# Mutational analysis of a nanobody against a Chryseobacterium DUF5071 protein

The starting design is a nanobody (VHH) with no well-defined modelled position on its target, a DUF5071 domain-containing protein from an unclassified Chryseobacterium. All structures and outcomes here are computed predictions, not laboratory measurements.

Target sequence: MNLNQLIPKDKSDLLPAYRLEDYKYEEIKSIIPQLMEWLQDMNWPVAGILAENLLRYQDDIEDEIMFVLNTNDEVWKYWVISIFGKSTKSKKIQERINQIATHPTPTEVIDEVNLVAIEVIKFAKWS

Starting nanobody: QVQLQESGGGLVQAGGSLRLSCTASGRSFRIYLMGWFRQAPGKDREFVAAINHDGSDADNAGSVKGRFTISRDNAKNTVYLQMNSLKPEDTAVYYCAAGKRGDSLDEGGYDYWGQGTQVTVSS

Structure prediction before any mutation:
């Protein structure tokens, strides 16, 4: 199986994003970083479909989520917090989101990453 | 509140060009999809073009593809619509819109709207 066929080629390539529903994490774990890159831009419909499927794997992709939260790509961080933050069981992710909410960097404030973190905490199902 | 202000509209001969600008008051565009819509008298408002948060990707309505180019300058909180090879059927009020998420072709995906700027293309 060529896993690259499950990575959307552009914003209109919806079929690969839908097909992820048919795969277990272990079958596709090597392409998770590439799928996470699509979450840099949630403005297009393909990203929403990918987000729904990636949410199904959220307990398996802690490292990939944490990688994003520790970059300087504030828009990517905004969307990852918005997608995974409310329901995550990861203490590492919860602590990082709380840090962003309470002690944001200047660029996190400019791009409203602290505000989405605050909102996520308000509605979180942690514990 | 975010406010969007269009400028650059006016009267132009068919075959001519105009550049529209849309500026947000004091707000970063970095997370926003920006779009242009237009409405001719007696018609529904229709999609013209949209550009993602960092300007790396854009979409255009089929009727303007190849003639109109959307761009953005995030340092100036401004989005542009370069309109070339204008036709009388391009005559409309042009609206700038901003949204965080949704279908870029559907006006329901945009949370903020400008007041509009008139473009009139004479034959």
């Amino acid at each position: 199986m060529n896993l690259n066929q499950l990575i959307p080629k552009d914003k209109s390539d919806l079929l690969p994003a839908y097909r992820l529903e048919d795969y277990k994490y272990e079958e596709i774990k090597s392409i998770i970083p590439q799928l996470m890159e699509w979450l840099q831009d949630m403005n297009w419909p393909v990203a929403g479909i990918l987000a729904e499927n990636l949410l199904r794997y959220q307990d398996d992709i802690e490292d990939e989520i944490m990688f994003v939260l520790n970059t300087n790509d504030e828009v990517w961080k905004y969307w990852v917090i918005s997608i995974f933050g409310k329901s995550t069981k990861s203490k590492k992710i919860q602590e990082r989101i709380n840090q962003i909410a309470t002690h944001p960097t200047p660029t996190e404030v400019i791009d409203e990453v602290n505000l989405v973190a605050i909102e996520v905490i308000k509605f979180a199902k942690w514990s | 509140q975010v406010q969007l202000q269009e400028s650059g509209g006016g009267l132009v001969q068919a075959g001519g060009s105009l550049r529209l600008s849309c500026t947000a008051s004091g707000r970063s565009f970095r997370i926003y999809l920006m779009g242009w819509f237009r409405q001719a008298p007696g018609k529904d408002r229709e999609f013209v073009a949209a550009i993602n948060h960092d300007g790396s990707d854009a979409d255009n309505a089929g009727s303007v593809k190849g003639r109109f180019t959307i761009s953005r300058d995030n340092a100036k909180n401004t989005v542009y619509l370069q309109m070339n090879s204008l036709k009388p059927e391009d005559t409309a009020v042009y609206y700038c819109a901003a949204g965080k998420r949704g279908d870029s072709l559907d006006e329901g995906g945009y949370d903020y709207w400008g007041q509009g700027t008139q473009v009139t293309v004479s034959s």

Numbering runs sequentially along each chain rather than following an antibody scheme. All mutations are in the nanobody, and each round is compared with the current lead, the best design up to that point.

## 1. R27G and N52S

With R27G in CDR1 and N52S in CDR2, the nanobody is predicted to bind worse. Both side chains shrink and a positive charge disappears, but neither design is placed reliably enough for contacts to explain the loss.

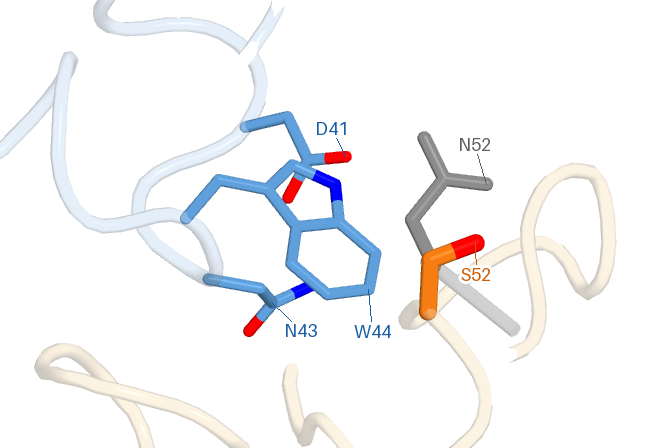
N52S, with the old side chain in gray, the new one in orange, and target D41, N43 and W44 in blue. Each close-up shows one of several predicted models, with close polar atoms joined by dashes; a bond that most other predictions lack is treated as absent in the text.

## 2. G102N

G102N in CDR3 leaves predicted binding about the same. Adding a polar amide at this flexible glycine does not settle the nanobody's position, and the mutation is not kept.

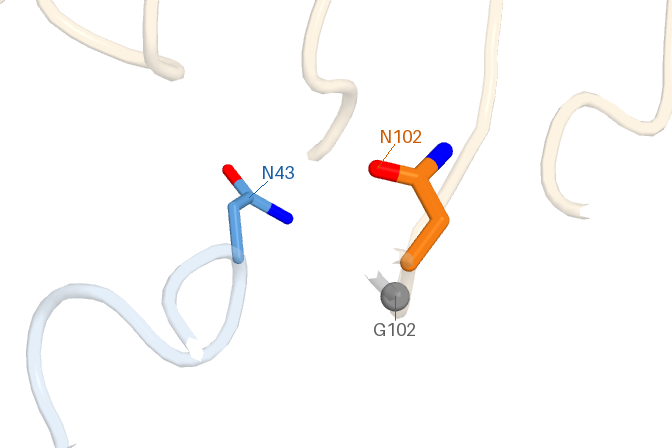
G102N, shown with target N43.

## 3. D57N and D59E

The CDR2 pair D57N and D59E makes little difference to predicted binding. Unlike the current lead, the variant has identifiable contacts: N57 rests against target W44, and the lengthened acidic side chain, E59, forms a salt bridge with target K11. These bring no clear advantage, so the starting design stays.

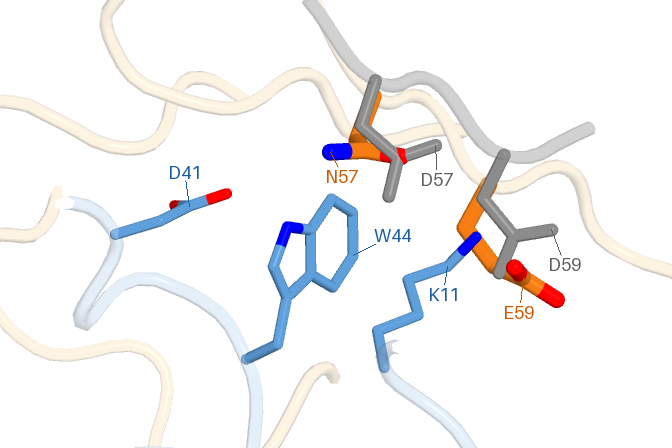
D57N and D59E, with target K11, D41 and W44.

## 4. A58P and R101K

Combining A58P in CDR2 with R101K in CDR3 gives worse predicted binding. Proline restricts the backbone, while lysine keeps arginine's charge without its flat guanidinium group. With no dependable pose, the cause remains open, and both are dropped.

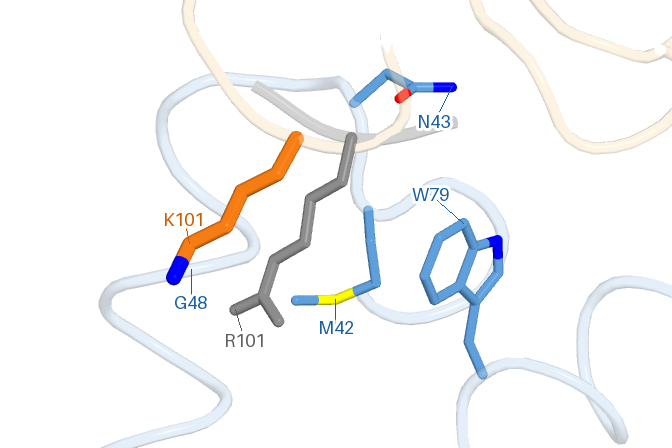
R101K, with target M42, N43, G48 and W79.

## 5. H53K

The CDR2 variant H53K is predicted to bind worse. This suggests that a compact ring suits the position better than a flexible, charged chain, although there are no reliable contacts to show why. H53 is retained.

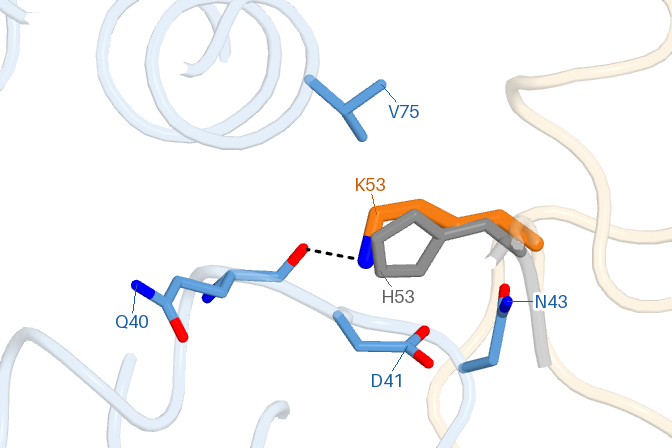
H53K, with target Q40, D41, N43 and V75.

## 6. R30V

R30V in CDR1 weakens predicted binding and is discarded. The pose remains uncertain, but a reasonable inference is that this position benefits from length or positive charge, both of which valine lacks.

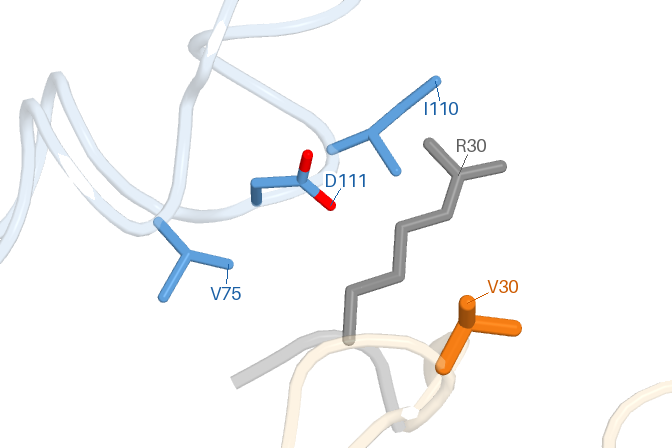
R30V, with target V75, I110 and D111.

## 7. I31T and L33G

When CDR1 carries I31T and L33G, the design is predicted to bind worse. Both remove hydrophobic surface that could be buried against the target, though no settled interface confirms this explanation. Neither is kept.

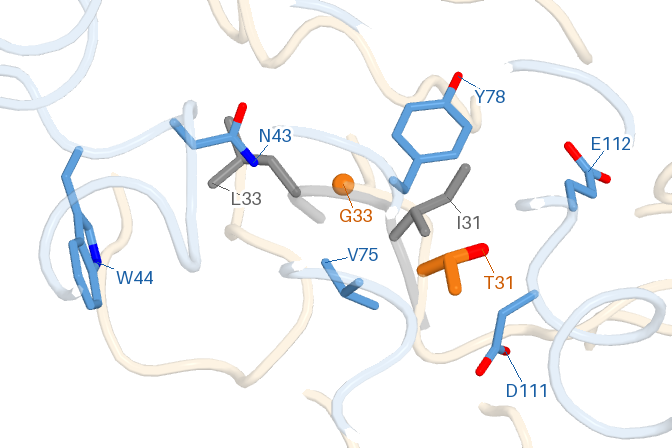
I31T and L33G, with target N43, W44, V75, Y78, D111 and E112.

## 8. N52D and D57R

N52D and D57R, both in CDR2, together worsen predicted binding. One introduces a negative charge and the other reverses one. Neither design docks consistently, so the loss has no structural explanation, and the starting design remains the current lead.

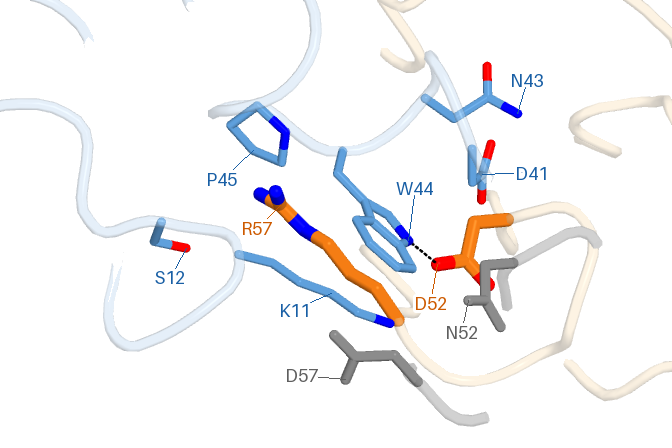
N52D and D57R, with target K11, S12, D41, N43, W44 and P45.

## 9. N52F

With N52F in CDR2, the nanobody is predicted to bind far better. It now has a defined pose, in which F52 lies against target loop residues K11, N43 and W44.

A phenyl ring offers a broad nonpolar face to a tryptophan and to the hydrocarbon part of a lysine, and this probably anchors CDR2. Asparagine lacks such a surface, as do the serine and aspartate tried earlier alongside other mutations. Here the gain belongs to a single change, and the variant becomes the current lead.

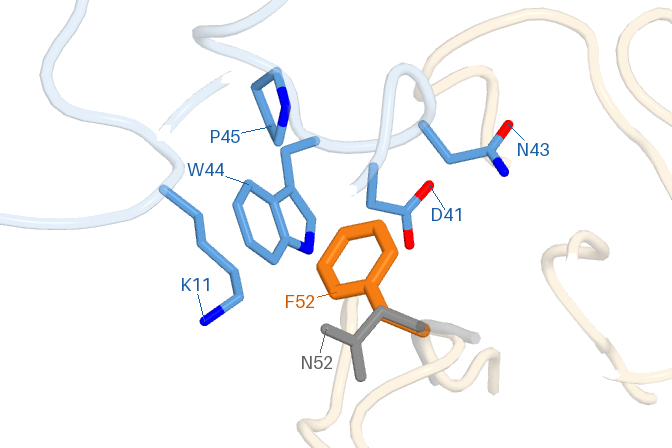
N52F, with target K11, D41, N43, W44 and P45.

## 10. R27L and S104Y

Adding R27L in CDR1 and S104Y in CDR3 yields a design predicted to bind better. R27 packed against target E112, which L27 only grazes. S104 had no persistent partner, whereas Y104 rests on target P45, a pairing of aromatic ring and proline that is often favorable.

The interface also shifts elsewhere. Nanobody I31 gains a backbone hydrogen bond to target N43 and contact with target W79, and F52 reaches target D41. Lost are the backbone hydrogen bonds from nanobody S28 to target I110 and from G102 to target N43, along with the salt bridge from D54 to target K11. The tyrosine may contribute to the net gain, but neither mutation is tested alone. Both are carried forward.

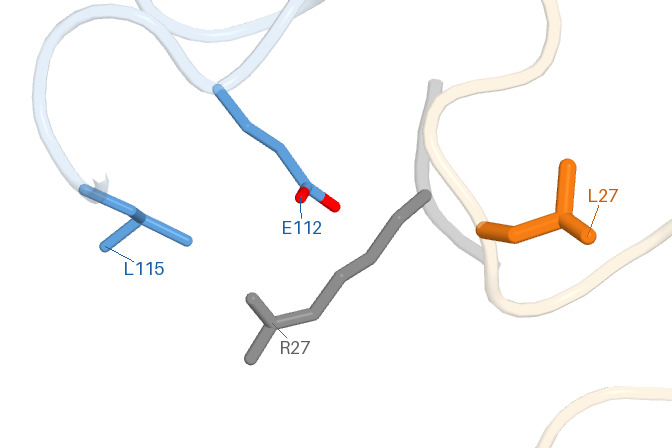
R27L, with target E112 and L115.

## 11. R30Y and I31Y

The CDR1 mutations R30Y and I31Y make predicted binding far worse. In the current lead, R30 contacts target V75 and forms a salt bridge with target D111, while I31 nestles against target helix residues V75, Y78 and W79.

The variant loses its defined pose. Removal of the charge, crowding by a larger ring at position 31, or both could be responsible. The pair is rejected.

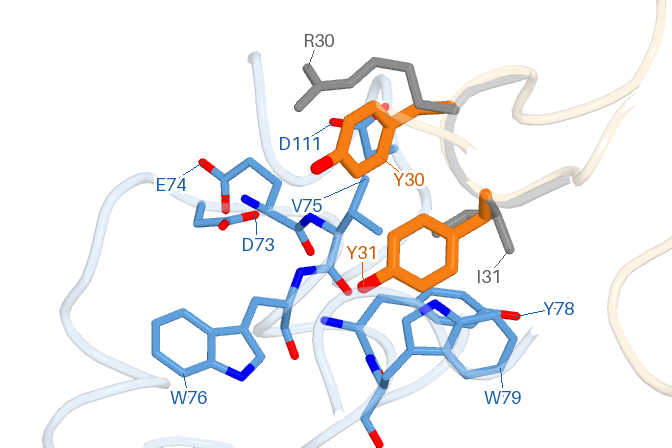
R30Y and I31Y laid onto the earlier design's pose, with target residues including V75, Y78, W79 and D111.

## 12. S28A

The nanobody carrying S28A in CDR1 is predicted to bind far worse. S28 sits against target D111 and E112 and hydrogen-bonds to the D111 backbone; with alanine, the complex is no longer reliably placed. Alanine may offer too little contact here, though this round cannot distinguish lost packing from the lost hydrogen bond. The current lead stands.

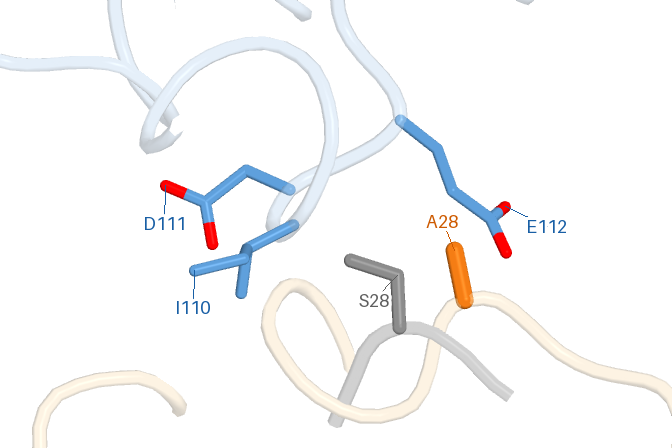
S28A, with target I110, D111 and E112.

## 13. L33R and F52H

L33R in CDR1 together with F52H in CDR2 gives much worse predicted binding. L33 and F52 both meet target N43 in the current lead, with F52 also covering target K11, D41 and W44. The variant has no settled orientation, plausibly because polar side chains replace this hydrophobic patch. The two effects cannot be separated, and neither mutation is kept.

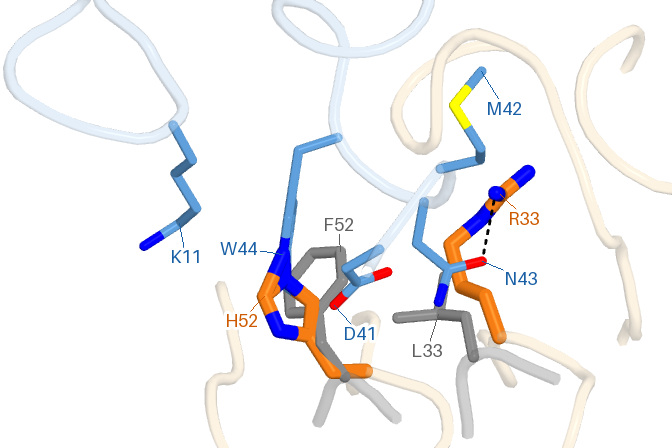
L33R and F52H, with target K11, D41, M42, N43 and W44.

## 14. L27V and Y32E

After L27V and Y32E in CDR1, the design is predicted to bind far worse. L27 only brushes target E112, as Y32 does target N43, so direct contacts do not explain why the pose becomes uncertain. The tyrosine might support the loop's shape, or a new negative charge might be poorly tolerated. Both mutations are dropped.

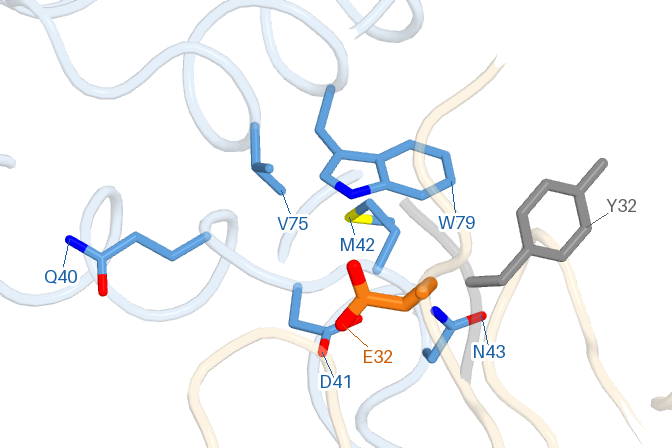
Y32E laid onto the earlier design's pose, with target Q40, D41, M42, N43, V75 and W79.

## 15. S28P and R30K

With S28P and R30K in CDR1, the nanobody is predicted to bind better. P28 preserves the packing against target D111 and E112 without serine's hydrogen bond. K30 keeps the salt bridge to target D111 but gives up arginine's packing there and against target V75.

The serine hydrogen bond is therefore dispensable, at least alongside K30. Proline may supply surface and rigidity that alanine could not, although either mutation could account for the gain. The pair enters the current lead.

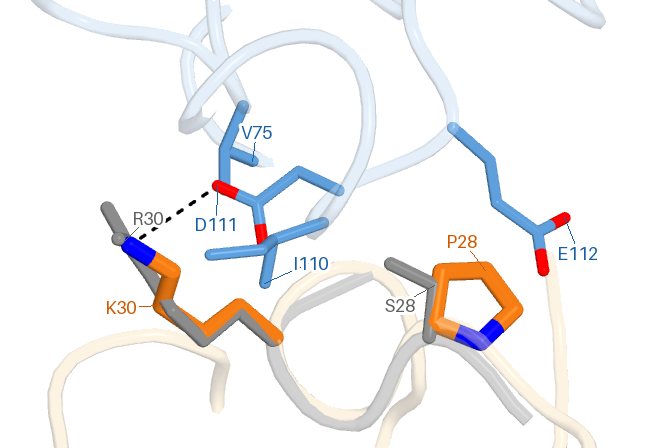
S28P and R30K, with target V75, I110, D111 and E112.

## 16. K100I and Y104R

K100I and Y104R in CDR3 produce a variant predicted to bind far worse. I100 still contacts target W79 but cannot make lysine's hydrogen bond to target Y78. Where Y104 rested on target P45, R104 merely skims target S12 and P45.

Elsewhere, nanobody K30 gains contact with target V75, but P28, F52 and H53 lose their packing against target D111, D41 and Q40, respectively. The disturbance thus seems to spread from CDR3 to the other loops. Neither mutation can be blamed alone, and both are rejected.

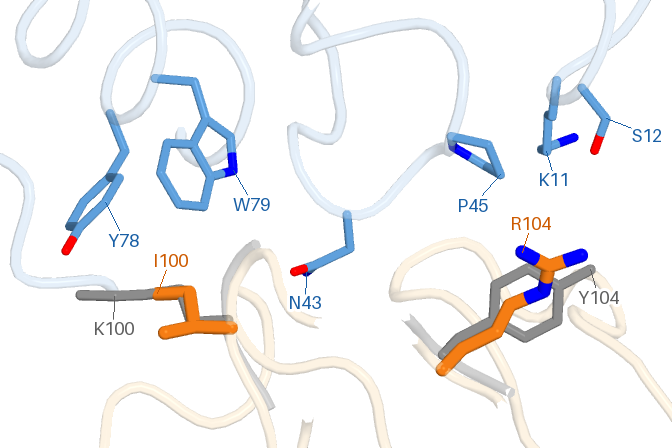
K100I and Y104R, with target K11, S12, N43, P45, Y78 and W79.

## The resulting design and the target's preferences

The best design overall comes from round 15. It carries R27L, S28P, R30K, N52F and S104Y, has a confidently modelled interface, and is predicted to bind far better than the starting nanobody.

Final nanobody: QVQLQESGGGLVQAGGSLRLSCTASGLPFKIYLMGWFRQAPGKDREFVAAIFHDGSDADNAGSVKGRFTISRDNAKNTVYLQMNSLKPEDTAVYYCAAGKRGDYLDEGGYDYWGQGTQVTVSS

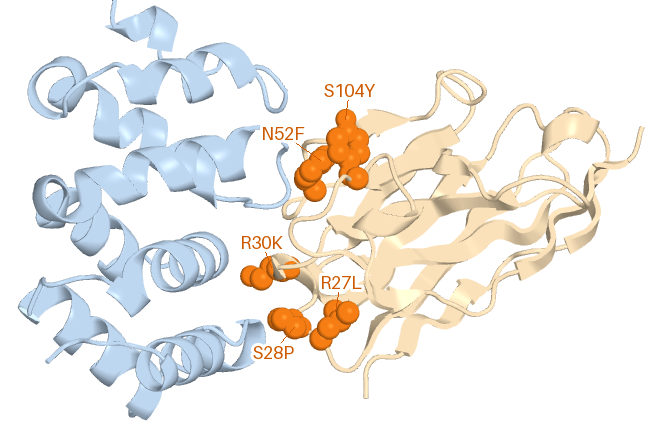
The whole final complex, with the target in pale blue, the nanobody in pale orange, and side chains that differ from the start as orange spheres.

The predictions favor a binder that covers target Q40 to P45 and the neighboring K11. The clearest preference is for phenylalanine at nanobody position 52, supported by the hydrophobic L33 against target N43. H53, favored over lysine, hydrogen-bonds to target D41 and contacts target Q40, W44 and V75. The acidic D57 and D59 pair with target K11, although conservative changes there were neutral in the starting design.

Along the target helix bearing V75, Y78 and W79, the favored design places an aliphatic I31 and a long hydrogen-bond donor, K100. Nanobody R101 lies against target M42 and W79, the backbones of I31 and R101 bond to target N43, and the aromatic Y104 covers target P45. At target D111 and E112, the predictions favor serine or proline at nanobody position 28 and a positive charge at 30.

The single mutations argue against alanine at 28, valine at 30 and lysine at 53. Less directly, the paired mutations suggest avoiding polar replacements at 31, 33 and 52, an acidic residue at 32, and the combined loss of the donor at 100 and the ring at 104.